# Designing a minibinder against IbaG

The target is the acid stress protein IbaG from Enterobacterales.

Target sequence: MENHEIQTVLMNALSLQEAHVSGDGSHFQVIAVGEVFDGMSRVKKQQAVYGPLAEYIADNRIHALSIKAYTPQEWARDRKLNGF

Starting binder sequence: QLIFAREVTLEQLRRIFERVARRFGGRIEPSTDPARLVRDDFGELARLLSRRRRLRARFQAQPADPDDPRVFILVVIIRGPRRSRTALLRILRQ

Structure prediction before any mutation:
């Protein structure tokens, strides 16, 4: 699966403000920025991002994910730590 | 399909894998030590396939907090009949 395909799926499914996807076609790192995450625990944020991608994981199109999920407010604080 | 998520320690992961293998009699692959699978470039920790129960599960984990190196978020993607999923969930919540 391509990085931009994962980005598109997540942006649409979660109405994200931003999504940054990198990876080698098997293992992907995802930064998801969205108001949807407001009030969520870190466990719930993970669960929410895995939701739209679960079928691709089940079909071996995604082997592994590393996920960082932020509200826009959290992202404004932390973006430099992530190289943005 | 169902997505389960929980914060766990490595010891809790080991106990979960043991209980799943005992209860379902299916193959848990690659059947590796969880400690080796929860490094920074993590991958699929385990895959459970129980043909008799028509149950499939994918186990993945990543660090919960970069400042807390012994706590992980376990995510399990579960496919199968409701009874089989419920049985697996009971183990995962212990």
């Amino acid at each position: 699966m391509e990085n931009h395909e994962i980005q598109t799926v997540l942006m649409n499914a979660l109405s994200l403000q931003e999504a940054h996807v990198s990876g080698d076609g098997s293992h992907f790192q995802v930064i998801a920025v969205g108001e949807v995450f407001d009030g969520m625990s870190r466990v719930k944020k993970q669960q929410a991002v895995y939701g739209p991608l679960a079928e691709y994981i089940a079909d071996n199109r995604i082997h592994a994910l590393s996920i960082k999920a932020y509200t826009p407010q959290e992202w404004a604080r932390d973006r430099k730590l992530n190289g943005f | 399909q169902l997505i389960f998520a929980r914060e766990v320690t490595l010891e809790q992961l080991r106990r979960i894998f043991e209980r799943v293998a005992r209860r379902f009699g299916g193959r848990i692959e690659p059947s590796t030590d969880p400690a080796r699978l929860v490094r920074d470039d993590f991958g699929e920790l385990a895959r459970l396939l129980s043909r008799r129960r028509r149950l499939r599960a994918r186990f993945q984990a990543q660090p919960a907090d970069p400042d807390d190196p012994r706590v992980f978020i376990l995510v399990v993607i579960i496919r199968g009949p409701r009874r089989s999923r419920t049985a697996l969930l009971r183990i995962l919540r212990q």

All structures and outcomes here are model predictions, and experiments might show something different.

## The strands facing the target's helices

Round 1 makes V75T in the binder's fourth strand, and the variant is predicted to bind far worse than the starting design. Both side chains rest against target Y50, though binder F42 loses touch with target S66. Threonine resembles valine in shape, so the likely cost is a hydroxyl where the tyrosine ring favors a methyl group.

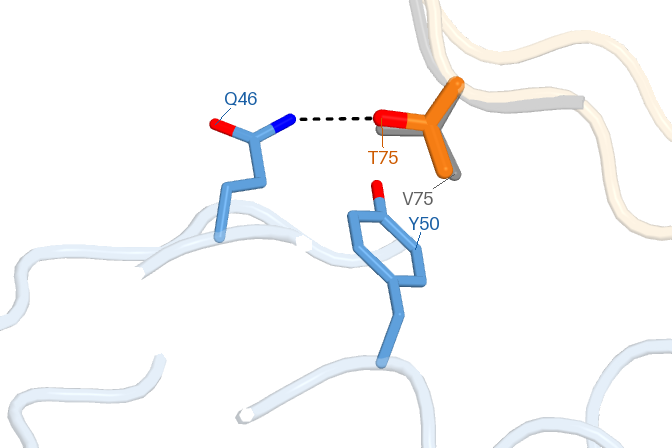
V75T beside target Q46 and Y50, with the old side chain gray, the new one orange and target residues blue. Dashes in these pictures mark polar contacts in a single prediction; a bond that most other predictions lack is treated as absent in the text.

Round 2 tries Q60F in the third strand, which is expected to come out ahead of the starting design and becomes the current lead. Glutamine hydrogen-bonds to target Y50, whereas phenylalanine lies against both Y50 and I57. A broad, flat ring seems to suit this nonpolar patch.

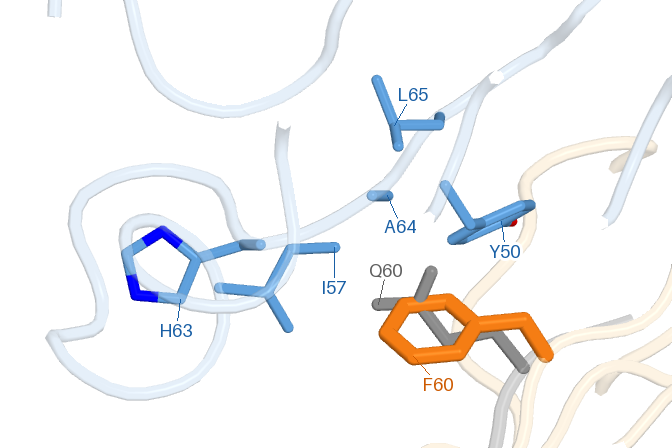
Q60F with target Y50, I57, H63, A64 and L65.

Round 3, E7D in the first strand, brings a large predicted loss of affinity. Aspartate keeps the salt bridge to target R42 but gives up glutamate's contact with V43. The binder shifts, and its I3 loses a backbone hydrogen bond to target Q47. Reach therefore appears to matter as well as charge.

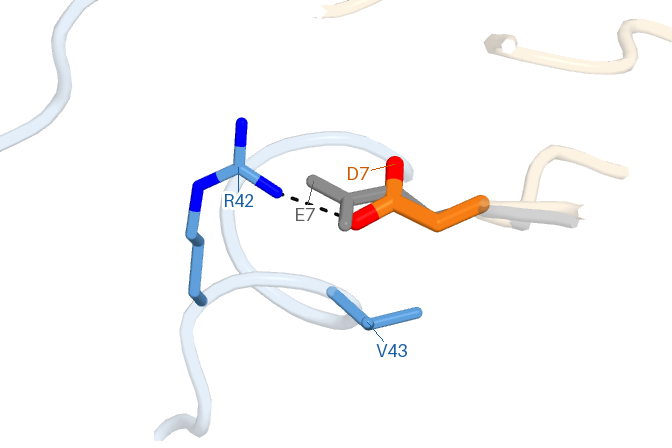
E7D near target R42 and V43, with the old binder laid onto the new pose.

Round 4 tests the neighboring R6V, which is classed as neutral for predicted affinity and is not kept. Arginine and valine both only graze target V43, suggesting that the interface needs neither length nor positive charge here.

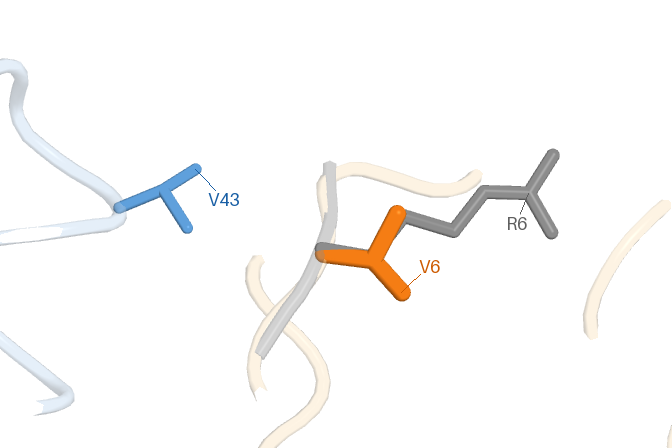
R6V next to target V43.

## Around target R42 and the target's strands

Round 5 places D65K in a binder loop, and the modelled interface binds far worse. Aspartate forms a salt bridge with target R42, while lysine sets a like charge beside it. Binder E7 also loses its bridge to R42, so repulsion plausibly disturbs the whole charged cluster.

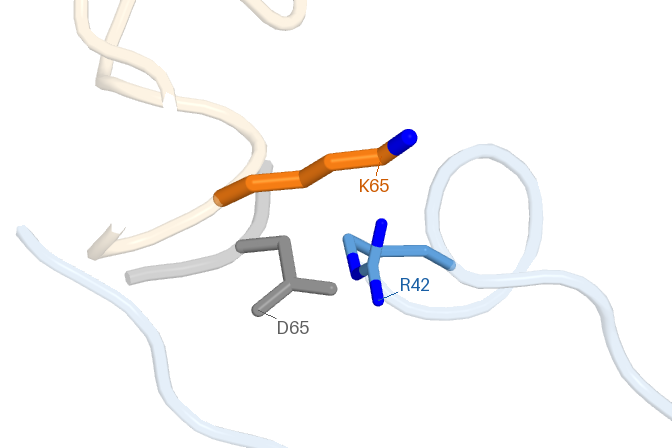
D65K beside target R42.

Round 6 makes F42N in another loop, and predictions put it far behind the current lead. Phenylalanine spreads across target H27, Q29, A64, L65 and S66. Asparagine reaches only L65 and S66, and its new hydrogen bond to the L65 backbone apparently cannot replace the ring's coverage.

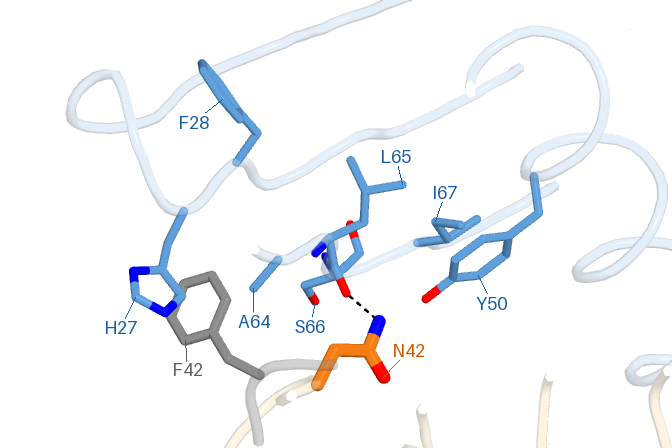
F42N among target H27, F28, A64, L65 and S66.

Round 7 returns to the first strand with E7W, giving a steep drop in predicted affinity. The glutamate that pairs with target R42 and touches V43 is gone, and the variant cannot be placed reliably, so its contacts are unknown. Lost charge and added bulk are both possible causes.

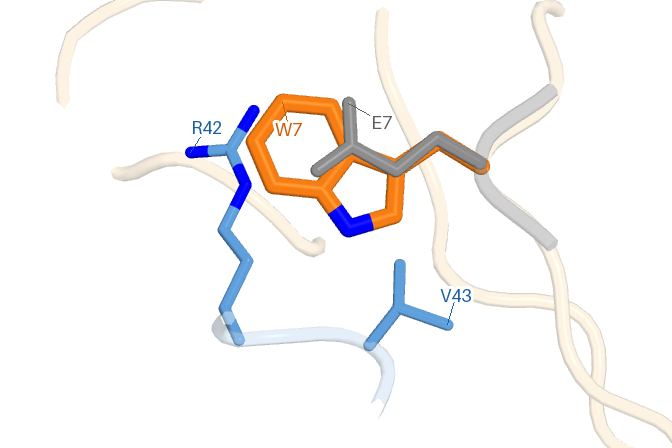
E7W near target R42 and V43, with the variant laid onto the earlier design's pose.

## Around target A54 to H63

Round 8 introduces Q1L at the binder's N-terminus, which is predicted to enhance affinity and joins Q60F in the current lead. Glutamine hardly meets target A54 and E55, whereas leucine settles against both, and binder I3 regains contact with A54. Extra packing on this helix may explain the gain, although binder F42 gives up some contacts.

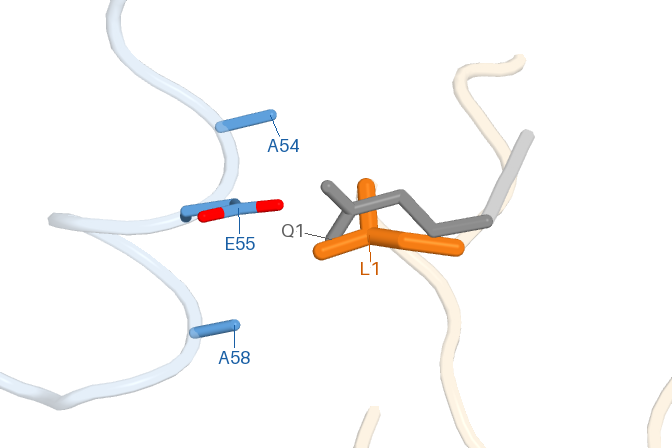
Q1L with target A54, E55 and A58.

Round 9 makes R58D in the third strand; the variant is computed to bind better and becomes the current lead. Arginine touches target I57 and hydrogen-bonds to N60 and the backbones of I57, I62 and H63. Aspartate keeps only the packing against I57, so local contacts do not explain the gain.

Elsewhere, binder D41 gains a backbone hydrogen bond to target S66, and binder I3 and F42 gain packing against target Q47 and H27, respectively, while binder L1 loses its contacts. One possibility is that removing the long arginine lets the interface settle differently.

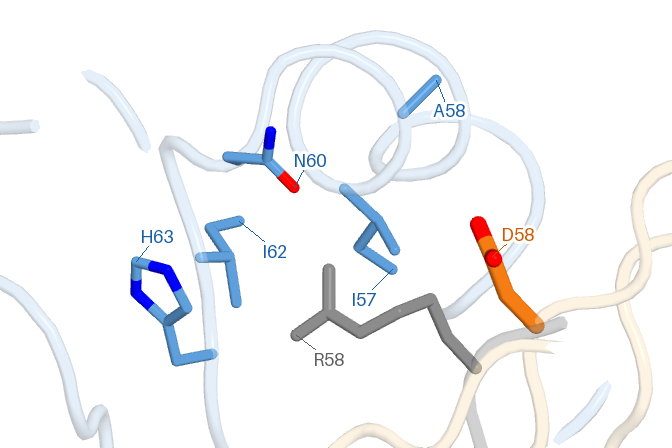
R58D with target I57, A58, N60, I62 and H63.

## Beside target R42 and V43

Round 10 tries R6E in the first strand, which is expected to fall behind the current lead. Glutamate, like arginine, only brushes target V43, but binder I3 loses its hold on target Q47 and G51. Since valine is tolerated in an earlier lead, the added negative charge is a likelier cause than the missing arginine.

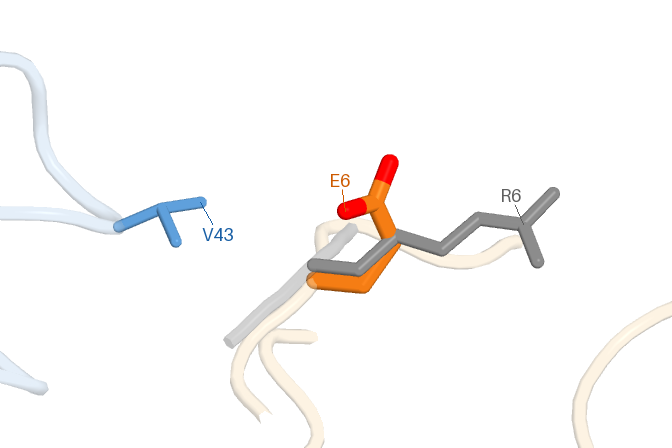
R6E next to target V43.

Round 11, A64G in a binder loop, leads to a predicted loss of affinity. Alanine leans on target R42, whereas glycine makes a backbone hydrogen bond to it, and binder E7 loses its salt bridge. The methyl group may both supply packing and restrain the loop.

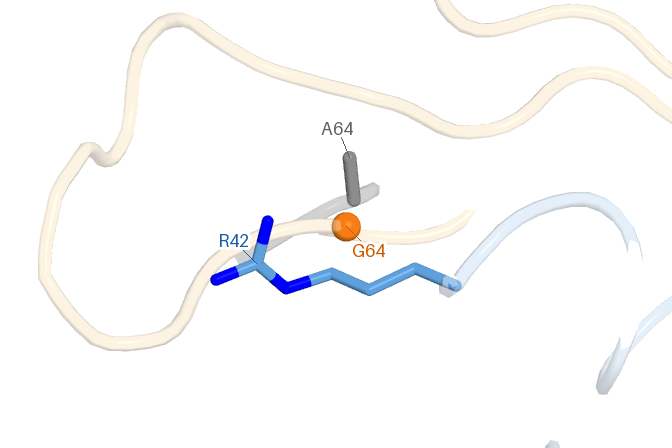
Binder A64G beside target R42.

## Target Y50 and the adjoining strands

Round 12 restores the third strand's original glutamine with F60Q, which is classed as reducing predicted affinity. Glutamine still touches target Y50 and adds hydrogen bonds to the H63 and L65 backbones, but loses the ring's contact with I57. As in round 2, aromatic packing seems worth more here than polar bonds.

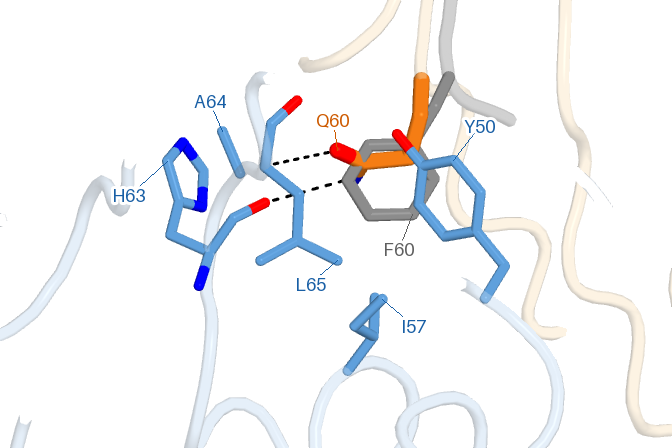
F60Q with target Y50, I57, H63, A64 and L65.

Round 13 makes the loop substitution F42Y, and the variant is predicted to bind worse. Tyrosine covers the same target residues as phenylalanine (H27, F28, Q29, A64, L65 and S66) and adds a hydrogen bond to Q29. However, binder L45 leaves target I57, and binder R79 loses its bond to the target A54 backbone. Accommodating the hydroxyl may cost more than its bond returns.

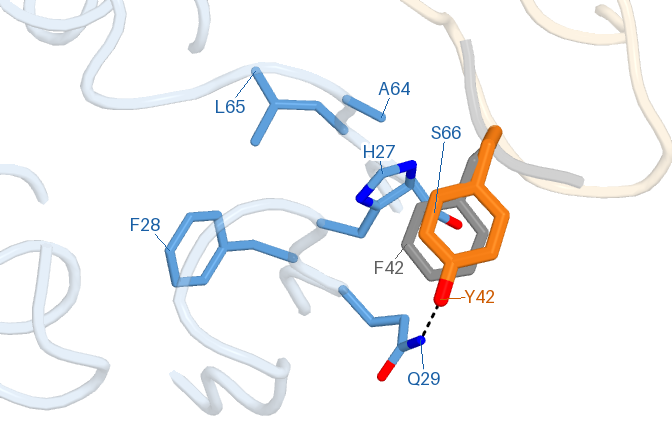
F42Y among target H27, F28, Q29, A64, L65 and S66.

## The third strand over target I57 and A58

Round 14 tests R56L, which is expected to trail the current lead. Arginine donates a hydrogen bond to the backbone of target A58, while leucine finds no lasting contact. The position seems to call for a long hydrogen-bond donor.

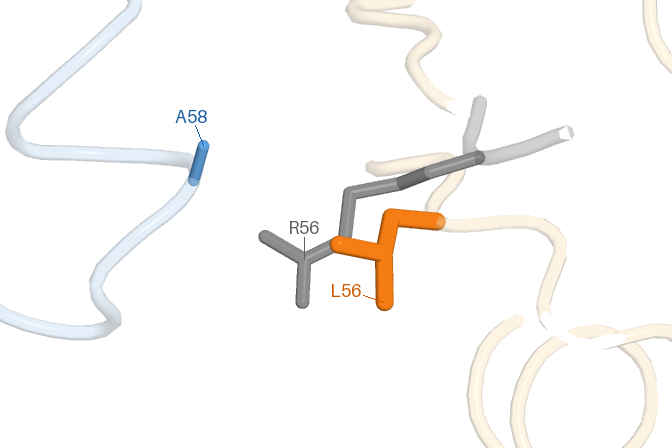
R56L near target A58.

Round 15 puts R56E at the same site, and predicted affinity falls. Glutamate cannot donate the bond to target A58 and gains no stable partner on the target. A nonpolar and an acidic replacement thus fare alike, which points to the loss of arginine as the shared cause.

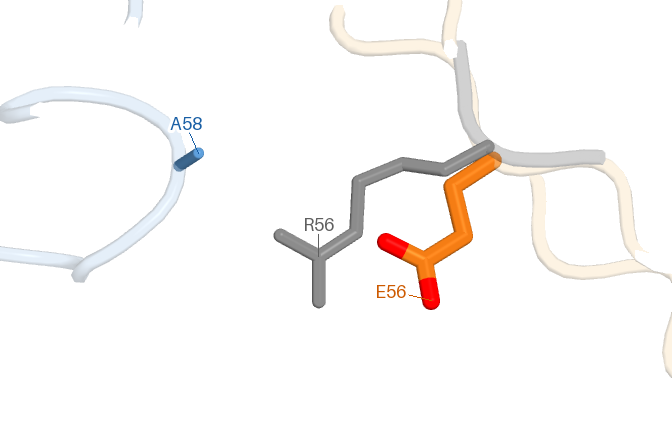
R56E near target A58.

Round 16 tries F60L, which the predictions class as strongly affinity-reducing. Leucine touches target Y50 and I57 just as phenylalanine does, and the contacts lost elsewhere match those lost with the milder F60Q. The contacts therefore do not explain the size of the drop. Hydrophobicity alone appears insufficient, and the ring's shape may be what counts.

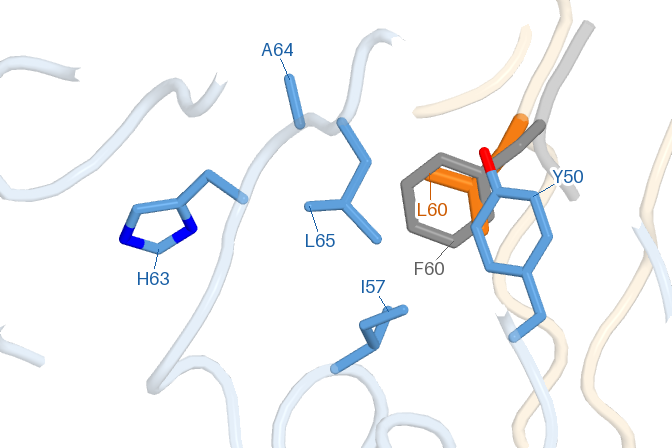
F60L with target Y50, I57, H63, A64 and L65.

## The whole interface

The best design is the lead from round 9, carrying Q1L, R58D and Q60F. It is predicted to bind far better than the starting design, and its interface is modelled with confidence.

Final binder sequence: LLIFAREVTLEQLRRIFERVARRFGGRIEPSTDPARLVRDDFGELARLLSRRRRLRADFFAQPADPDDPRVFILVVIIRGPRRSRTALLRILRQ

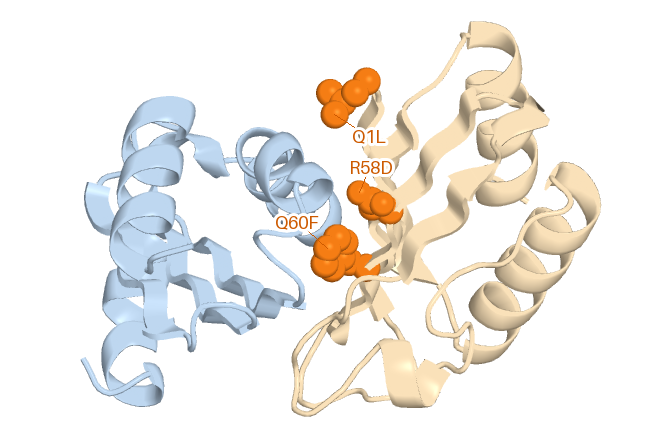
The final complex, with the target pale blue, the binder pale orange and the side chains of Q1L, R58D and Q60F as orange spheres.

The predictions favor a nonpolar center: phenylalanine at binder position 60 against target Y50 and I57, valine at 75 against Y50, and phenylalanine at 42 across the target's strands. Around target R42, they favor glutamate at binder position 7, aspartate at 65 and alanine at 64. Near target I57 and A58, they prefer arginine at binder position 56 but aspartate over arginine at 58. Leucine at position 1 helps when introduced, though its contacts do not persist in the final complex.

The same predictions argue against polar replacements at binder positions 42, 60 and 75, and against leucine at 60. They also disfavor a positive charge beside target R42, a shorter acid or bulky ring at binder position 7, glycine at 64 and glutamate at 6. At positions 42 and 60, they consistently prefer the phenylalanine ring to the tested side chains that offer extra hydrogen bonds.